Notes on a nanobody against a glutamate-rich helical face of a bacterial GTP-binding protein

The target was a bacterial GTP-binding protein, and the sequence used may be only one of its domains. The chosen site lay mostly on helices and posed a mixed chemical problem. Greasy and aromatic target residues (Phe38, Leu39, Met56, Phe61) sat among many acids (Glu34, Glu35, Glu42, Glu57, Glu60), with Arg31 and Arg64 nearby. A binder had to cover the greasy patches without leaving the charged and polar groups poorly matched. The structures and outcomes described here were all computed; no affinity was measured.

Target sequence: MPIENHSLVNELPEYKDQIHELKMNDENFRRLFEEYHFLTHEIENIEKEIVLASTMEEEEFKKRRLHLKDTMFDMLRKAKDSEATA

The binder was a nanobody, numbered sequentially along the chain shown rather than by an antibody scheme.

Starting binder sequence: QVQLVETGGGLVQAGGSLRLSCAASGSTFSIYMMGWFRQAPGKEREFVATILWLSDVTYYADSVKGRFTISRDNGKNMVYLQMHSLKPEDTAIYYCAATAKSSGNPYDYEYYWGQGTQVTVSS

Modelled complex:
Amino acid sequence: MPIENHSLVNELPEYKDQIHELKMNDENFRRLFEEYHFLTHEIENIEKEIVLASTMEEEEFKKRRLHLKDTMFDMLRKAKDSEATA
Amino acid sequence: QVQLVETGGGLVQAGGSLRLSCAASGSTFSIYMMGWFRQAPGKEREFVATILWLSDVTYYADSVKGRFTISRDNGKNMVYLQMHSLKPEDTAIYYCAATAKSSGNPYDYEYYWGQGTQVTVSS
């Protein structure tokens, strides 16, 4: 089992089922999730000095990652709310 | 594996323009980011511009903002760097770079570099 230390599931464990559902069934969510995972990895590698990057590039990646997290959180919350009204 | 080939470098007068191209081939469906770096003689390689492949979001080094534009071709694995208002300080070897998902570990990424193309800006 791969370890997702900085994965969205680790940050939003109460939405674990919705994350799984949207990853499998929503192309837009899957694209956001893939970019979030990629940026998490890139930020880690920049901080470990494994990857060539400027300080500005790292700051912009962190801002983008936060935007992606916020967008996905809204989608997850709406999905969970829809289950409650169904 | 991804291969990157840069073209479009050359000699240009200060204030001039050039357009660099980078063609990616191979396992290009796994690309997550492409960009440009440059290295002047006696200096470290520095970031110029990048484009996030899934979202088309772009970022630039402060030294080139407003003068350089990174873009990609829809339907092709081509990245361009349009350079305007070139300065002697822009003289460098320009490298195309790509970050792609690893075939051996789906939670890791691999980094690819082109051979570079020389840009020389005369005063």

In the starting model, the binder's Tyr32 and Met33 in CDR1 met target Phe38, and Tyr32 also hydrogen-bonded to Glu34. In CDR2, Leu52 lay on Leu39, Leu54 lay among Arg31, Glu34 and Glu35, Ser55 hydrogen-bonded to Glu35, and Tyr59 covered Glu60 and Phe61. In CDR3, Tyr109 sat against His37, Phe38 and His41, while Tyr111 hydrogen-bonded to Glu42 and Asn45. This design was the first reference.

The first round made two CDR1 substitutions, Y32L and M33A. Together they were expected to hurt, and the reference stayed. Binder Tyr32 had hydrogen-bonded to target Glu34 and packed on Glu34 and Phe38; Leu32 kept only Phe38. Ala33 also kept Phe38 but lost Phe61. A hydrogen bond from binder Tyr109 to target His37 appeared, without rescuing the prediction. The smaller, nonpolar pair probably gave up too much contact, though the two effects cannot be separated.

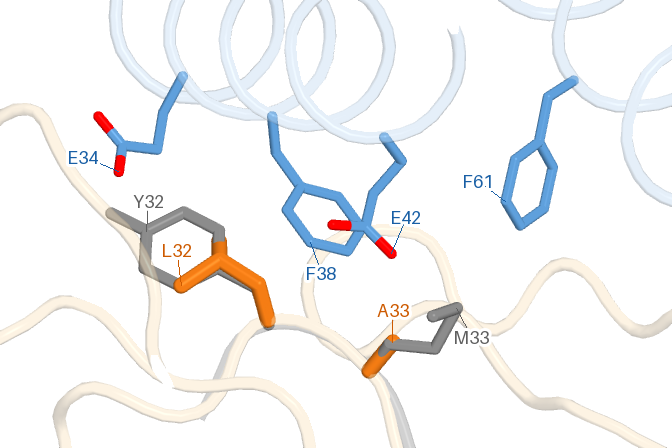
Y32L and M33A near target Glu34, Phe38, Glu42 and Phe61, with the old side chains in gray, the new ones in orange and the target's residues in blue. Throughout, dashed lines are the polar contacts of just the one model drawn; the discussion ignores those that don't recur across predictions.

The next round made one substitution in CDR3, Y109L. It was expected to hurt badly, so the reference was kept. Binder Tyr109 had covered target His37, Phe38 and His41. The model could not place the Leu109 variant with any confidence, so its contacts cannot be read. Loss of the broad aromatic ring is a likely reason in this sequence.

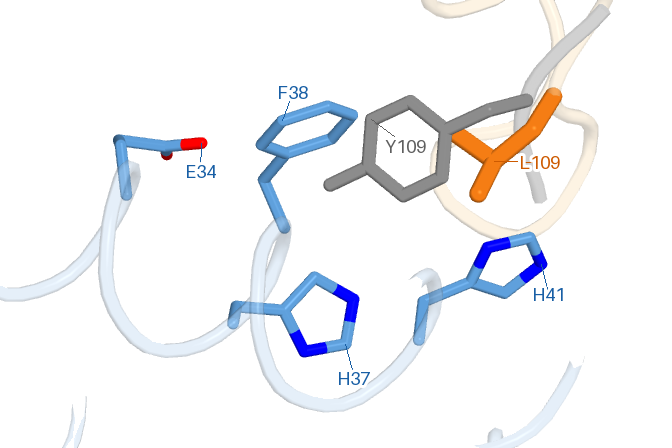
Y109L, with the variant laid onto the earlier design's pose, near target Glu34, His37, Phe38 and His41.

Two CDR2 substitutions followed, S55P and V57T. The pair was expected to hurt badly, and the reference did not change. Binder Ser55 had hydrogen-bonded to target Glu35, while Val57 only grazed Arg64. No reliable arrangement emerged for the variant. Proline has no hydroxyl with which to replace serine's hydrogen bond, which may have mattered, but V57T was not tested apart from it.

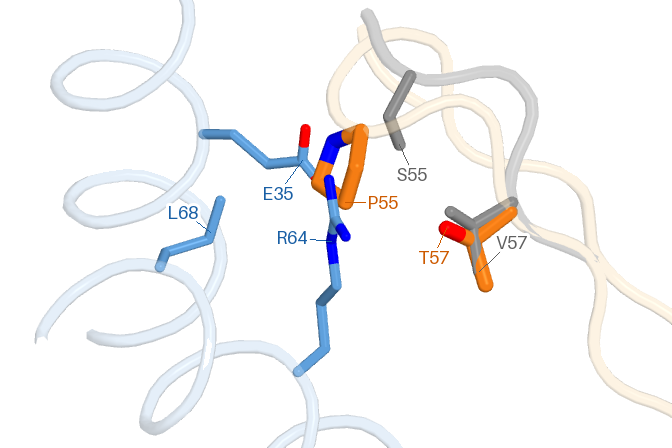
S55P and V57T, with the variant laid onto the earlier design's pose, near target Glu35, Arg64 and Leu68.

The following round joined L54I in CDR2 with Y111V in CDR3. A large loss was predicted, and the reference stood. Binder Leu54 had packed against target Arg31, Glu34 and Glu35; Tyr111 had hydrogen-bonded to Glu42 and Asn45 and touched Val51. The variant's binding mode was left unresolved. Valine cannot make tyrosine's side-chain hydrogen bonds, a plausible cause, though the round did not isolate it from L54I.

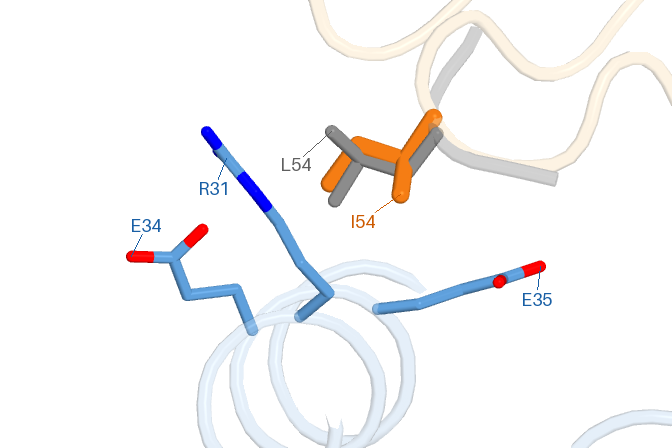
L54I near target Arg31, Glu34 and Glu35.

Y107G, in CDR3, was then tried alone. It was expected to help, and the Gly107 design became the reference. Binder Tyr107 had rested on target Pro2 and Glu4, and Gly107 had no lasting contact with the target. The hydrogen bond from binder Asp108 to target His41 was lost too. The contacts therefore do not explain the gain; they suggest only that the tyrosine's contacts were dispensable.

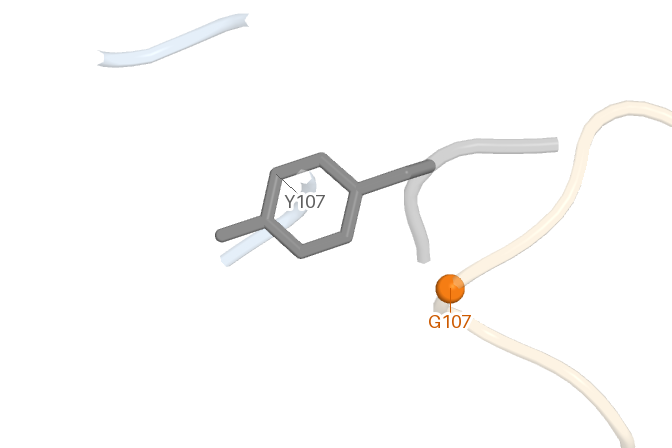
Y107G, with the old binder laid onto the new pose and no target residue close enough to be drawn.

On that background, a round combined M33Y in CDR1 with L52A in CDR2. The pair was expected to hurt badly, and the Gly107 design remained the reference. There, binder Met33 packed on target Phe38, Glu42 and Phe61, and Leu52 on Leu39. The new pair yielded no dependable model. Alanine offers less greasy surface to Leu39, and tyrosine is bulkier than methionine; either could have contributed.

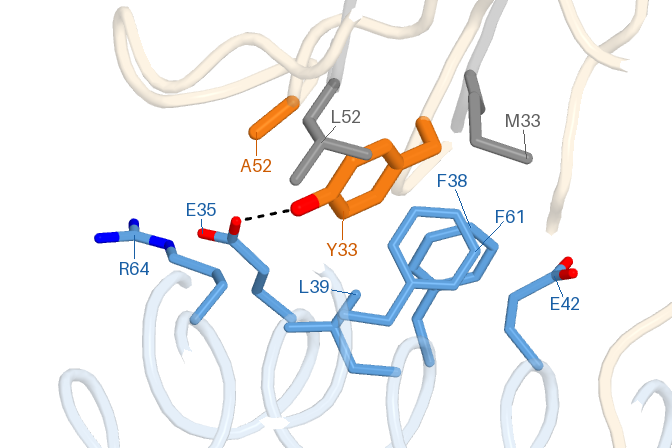
M33Y and L52A near target Glu35, Phe38, Leu39, Glu42, Phe61 and Arg64.

Another round paired Y32M in CDR1 with Y109L in CDR3. Together they were expected to help, and the design with Met32 and Leu109 became the reference. Binder Met32 kept target Phe38 but gave up tyrosine's hydrogen bond and packing at Glu34. Leu109 kept Phe38 and His41, exchanging His37 for Glu42. Elsewhere, the backbone of binder Gly107 gained a hydrogen bond to target His41, while Leu52 lost Leu39. Two nonpolar side chains against Phe38 may suit this site, but Y109L had been predicted to fail in the starting sequence, so its value seems to depend on its surroundings.

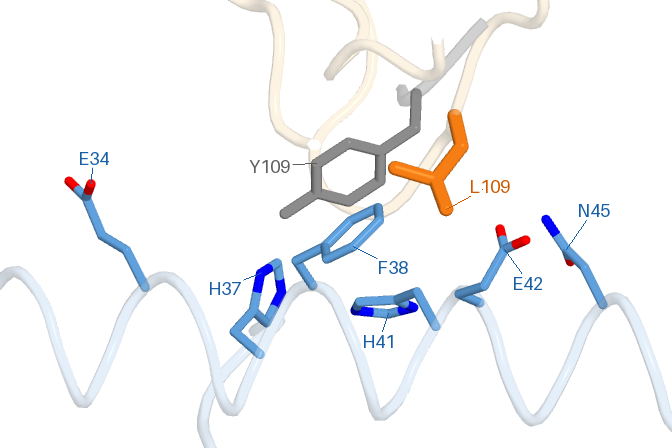
Y109L near target Glu34, His37, Phe38, His41, Glu42 and Asn45.

M32W in CDR1 and T99R in CDR3 came next. The prediction was much worse, and the reference held. Binder Met32 and Thr99 had both packed on target Phe38; with their replacements, no pose could be trusted. Arginine's positive charge might look attractive near Glu34, but both new side chains are much larger than the old ones, and crowding is a reasonable suspicion.

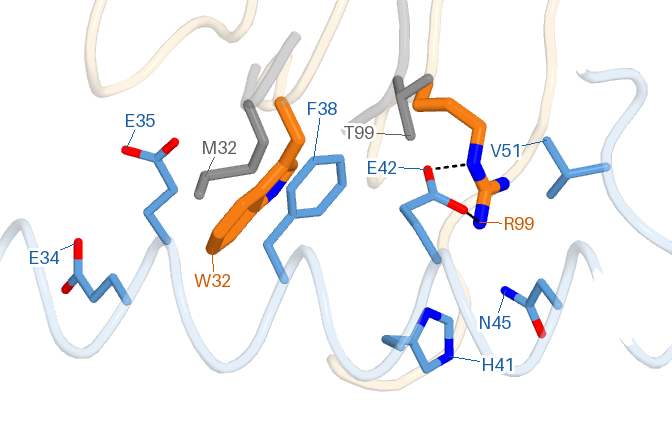
M32W and T99R near target Glu34, Glu35, Phe38, His41, Glu42, Asn45 and Val51.

Two CDR2 substitutions were then made together, L54I and Y59F. The pair was expected to help and was carried forward as the reference. Binder Ile54 kept leucine's packing on target Arg31, Glu34 and Glu35, and its backbone gained a hydrogen bond to Arg31. Phe59 still covered Glu60 and Phe61. Binder Ser55 gained a backbone hydrogen bond to Glu35, and Val57 now packed on Arg64. Phe59 kept the aromatic ring without tyrosine's hydroxyl, which may suit Phe61, but neither substitution can claim the gain alone.

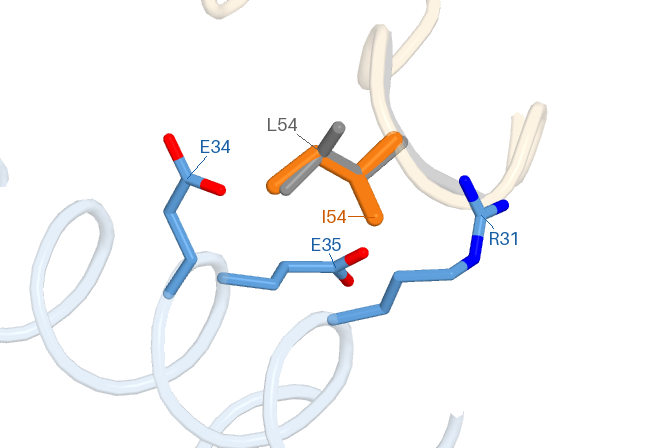
L54I near target Arg31, Glu34 and Glu35.

The next round tested I54L with V57F, both in CDR2. Predicted binding was about the same, so the reference was retained. Binder Leu54 kept target Glu34 and Glu35 but lost Arg31, including the backbone hydrogen bond. Phe57 still packed on Arg64, while binder Leu52 gained Glu35 and Phe59 gained Met56 and Glu57. The new contacts may have offset the lost ones.

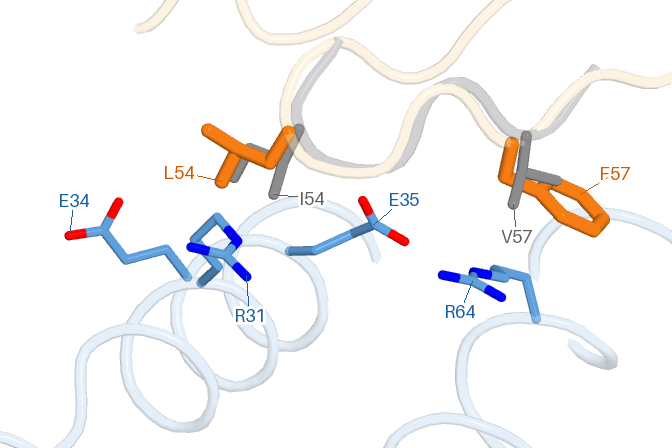
I54L and V57F near target Arg31, Glu34, Glu35 and Arg64.

I54L returned alongside L109Y in CDR3. This pair was expected to hurt badly, leaving the reference in place. Binder Tyr109 regained target His37 and kept Phe38 and His41 but lost Glu42, and Asp108 regained its hydrogen bond to His41. Leu54 kept its packing but lost the backbone bond to Arg31. Binder Met32 also lost Glu34, Met33 lost Glu42, and Ser55 lost its backbone bond to Glu35. Since I54L had been nearly neutral beside V57F, L109Y is the likelier culprit, though this was not isolated.

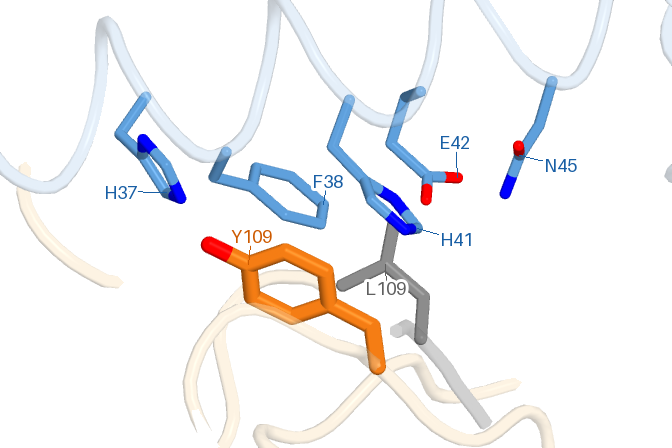
L109Y near target His37, Phe38, His41, Glu42 and Asn45.

T99F, in CDR3, was tested alone. It was expected to hurt badly, and the reference was unchanged. Binder Thr99 had packed on target Phe38; the Phe99 variant gave no credible placement. Although two aromatic rings might be expected to pair well, phenylalanine is much larger than threonine, and there may have been no room for it.

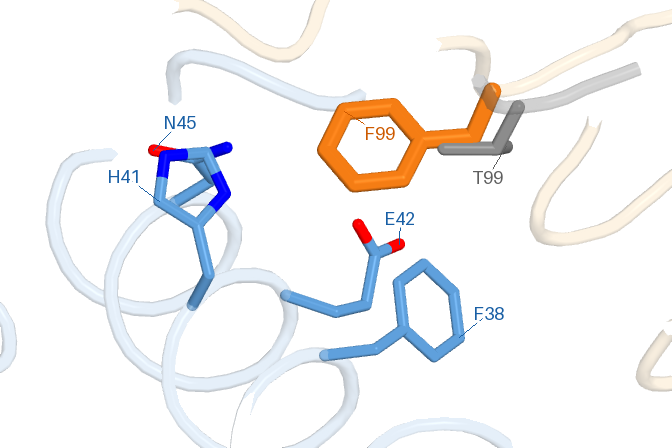
T99F near target Phe38, His41, Glu42 and Asn45.

S55K, in CDR2, was another single substitution. A steep predicted loss followed, and the reference stayed. Binder Ser55 had hydrogen-bonded to target Glu35 through both its side chain and its backbone. With Lys55, the interface could not be modelled convincingly. Lysine's charge is opposite to glutamate's, so charge alone would not predict this loss; its greater size may be the problem.

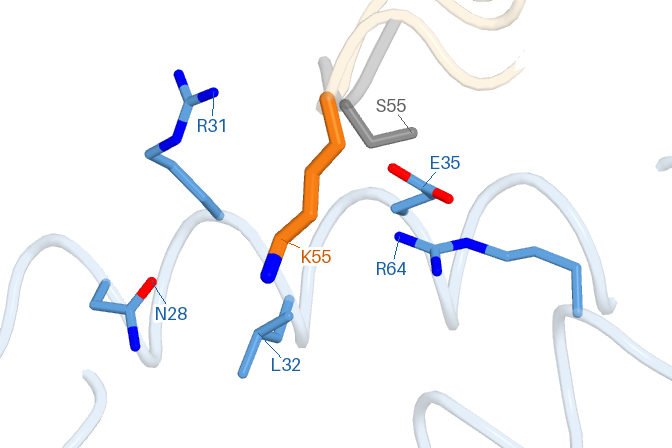
S55K, with the variant laid onto the earlier design's pose, near target Asn28, Arg31, Leu32, Glu35 and Arg64.

T50A, also in CDR2, was made by itself. It was expected to hurt, though less severely, and the reference stood. Neither Thr50 nor Ala50 held a steady contact with the target, and binder Leu52 even gained target Glu35 and Phe38. The contacts do not account for the loss.

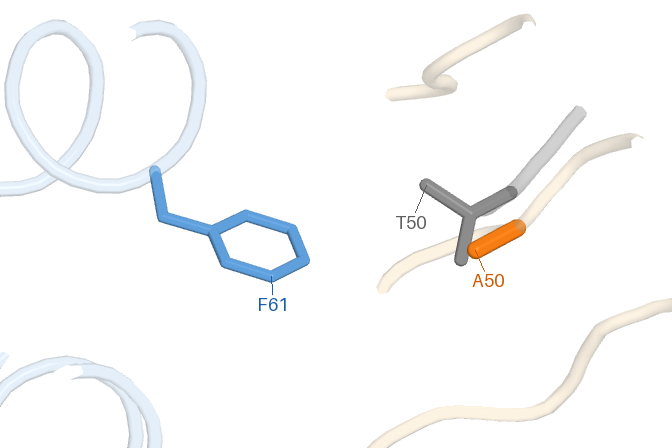
T50A near target Phe61.

M32L in CDR1 was then combined with I54L in CDR2. The pair was expected to hurt badly, and the reference was kept. Binder Leu32 held target Phe38 but lost Glu34. Leu54 kept its backbone bond to Arg31 and its packing on both glutamates, but no longer packed on Arg31. Binder Phe59 gained Arg64 and Asp62 gained Met56, while Phe47 lost Met56 and Ser55 lost its backbone bond to Glu35. Leucine's shorter reach at position 32 may have contributed, but the pair leaves that open.

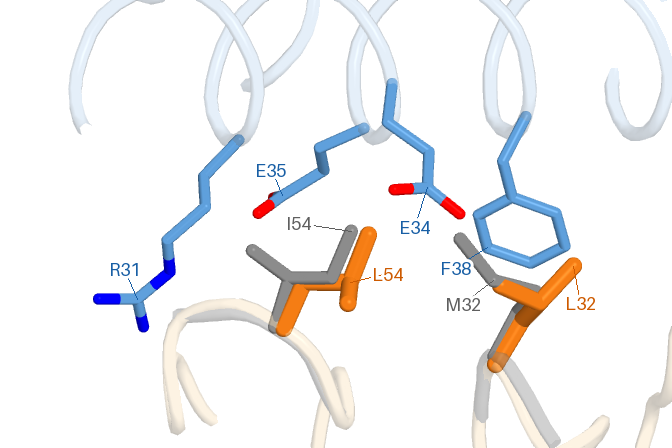
M32L and I54L near target Arg31, Glu34, Glu35 and Phe38.

A further round made M33T in CDR1 and L52F in CDR2. Together they were expected to hurt badly, with no change of reference. Binder Met33 had packed on target Phe38, Glu42 and Phe61, and Leu52 on Leu39 and Arg64. The altered interface could not be settled by the model. Threonine is smaller and more polar than methionine, while phenylalanine is bulkier than leucine, so either might have upset the packing.

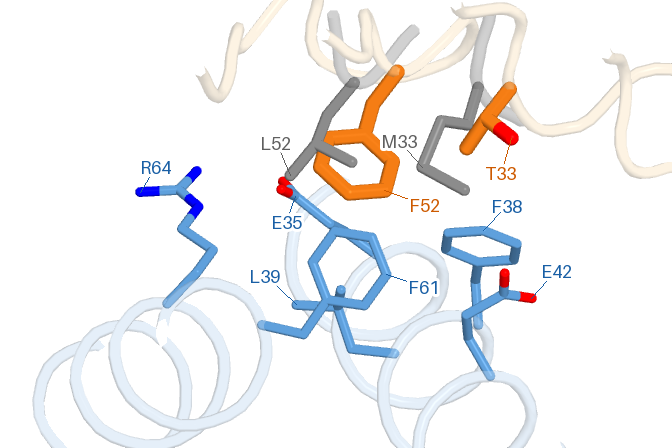
M33T and L52F near target Glu35, Phe38, Leu39, Glu42, Phe61 and Arg64.

P106V and Y111I, both in CDR3, were tried together. The pair was expected to hurt badly, and the reference remained. Binder Pro106 had made only marginal contact with target His37, whereas Tyr111 had hydrogen-bonded to Glu42 and Asn45 and packed on Glu42 and Val51. The variant had no well-defined pose. Isoleucine, like valine earlier, cannot replace tyrosine's side-chain hydrogen bonds, a likely but unisolated cause.

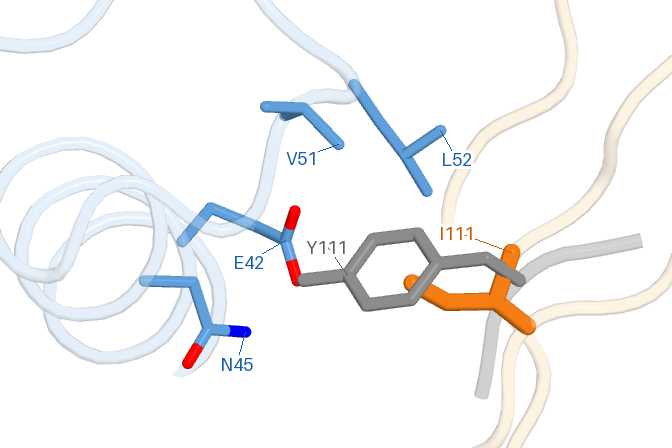
Y111I near target Glu42, Asn45, Val51 and Leu52.

In CDR2, S55F was joined with F59Y. This was expected to hurt badly, and the reference did not move. Binder Ser55 had bonded to target Glu35, and Phe59 had covered Glu60 and Phe61. No firm model of the variant resulted. Phenylalanine is far larger than serine and cannot make its side-chain hydrogen bond, a plausible reason, although F59Y may have added to the loss.

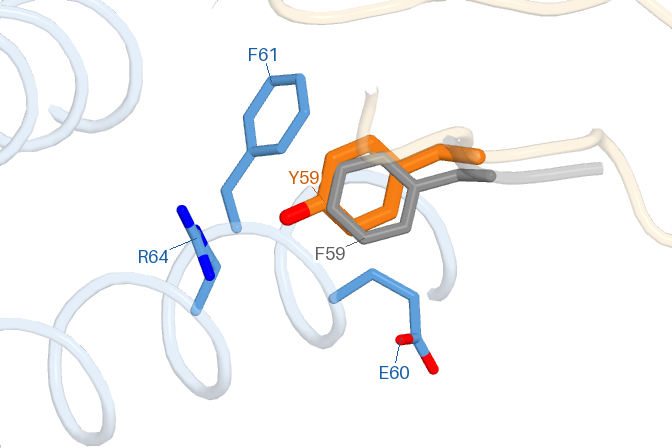
F59Y near target Glu60, Phe61 and Arg64.

S55R in CDR2 was paired with N105M in CDR3. The two were expected to hurt badly, and the reference again stayed. Binder Ser55 had held target Glu35, while Asn105 had no steady contact. The variant's position on the target remained uncertain. As with lysine, arginine's favorable charge did not bring a predicted gain, and its bulk may be to blame.

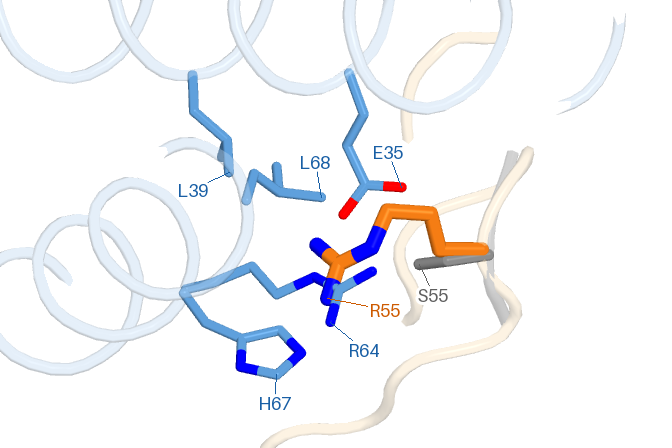
S55R, with the variant laid onto the earlier design's pose, near target Glu35, Leu39, Arg64, His67 and Leu68.

The best design overall was therefore the one from the round that joined L54I with Y59F. It carried Y32M, L54I, Y59F, Y107G and Y109L relative to the start, and its predicted binding was far better.

Best binder sequence: QVQLVETGGGLVQAGGSLRLSCAASGSTFSIMMMGWFRQAPGKEREFVATILWISDVTFYADSVKGRFTISRDNGKNMVYLQMHSLKPEDTAIYYCAATAKSSGNPGDLEYYWGQGTQVTVSS

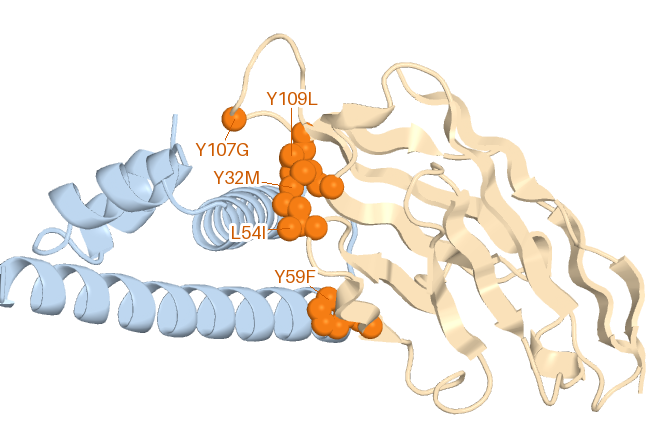
The whole final complex, with the target in pale blue, the binder in pale orange and the side chains that differ from the start as orange spheres.

Taken together, the predictions favor a binder that covers this target's greasy patches with well-sized nonpolar side chains and keeps a few precise polar contacts. Around Phe38, they favor Met32, Met33 and Leu109, with a small Thr99 beside them. Both larger residues tried at position 99 went with large losses, and phenylalanine did so alone. Leu109 failed in the starting sequence but belonged to a better design once Gly107 and Met32 were present, so it should be judged in context.

Along Leu39, Phe61 and Arg64, the predictions favor keeping Leu52 and an aromatic residue at position 59. Phe59 arrived with a gain, but its advantage over tyrosine was never isolated. At position 54, isoleucine and leucine both seem workable against Arg31, Glu34 and Glu35. Val57 can apparently become phenylalanine when Leu54 accompanies it, at little cost.

The clearest polar lesson is at Ser55, which should stay small and able to hydrogen-bond with Glu35. Proline, lysine, phenylalanine and arginine all went with large predicted losses there, and lysine did so alone. Tyr111 appears worth keeping for its bonds to Glu42 and Asn45, though both replacements were tested in pairs. Thr50 is also best left alone, for reasons the contacts do not show, while Tyr107 can give way to glycine. Above all, the many glutamates should not be read as a call for positive charge everywhere: binder Lys101 forms a salt bridge with Glu34 in the best model, yet the long, charged side chains tried at positions 55 and 99 were not expected to help.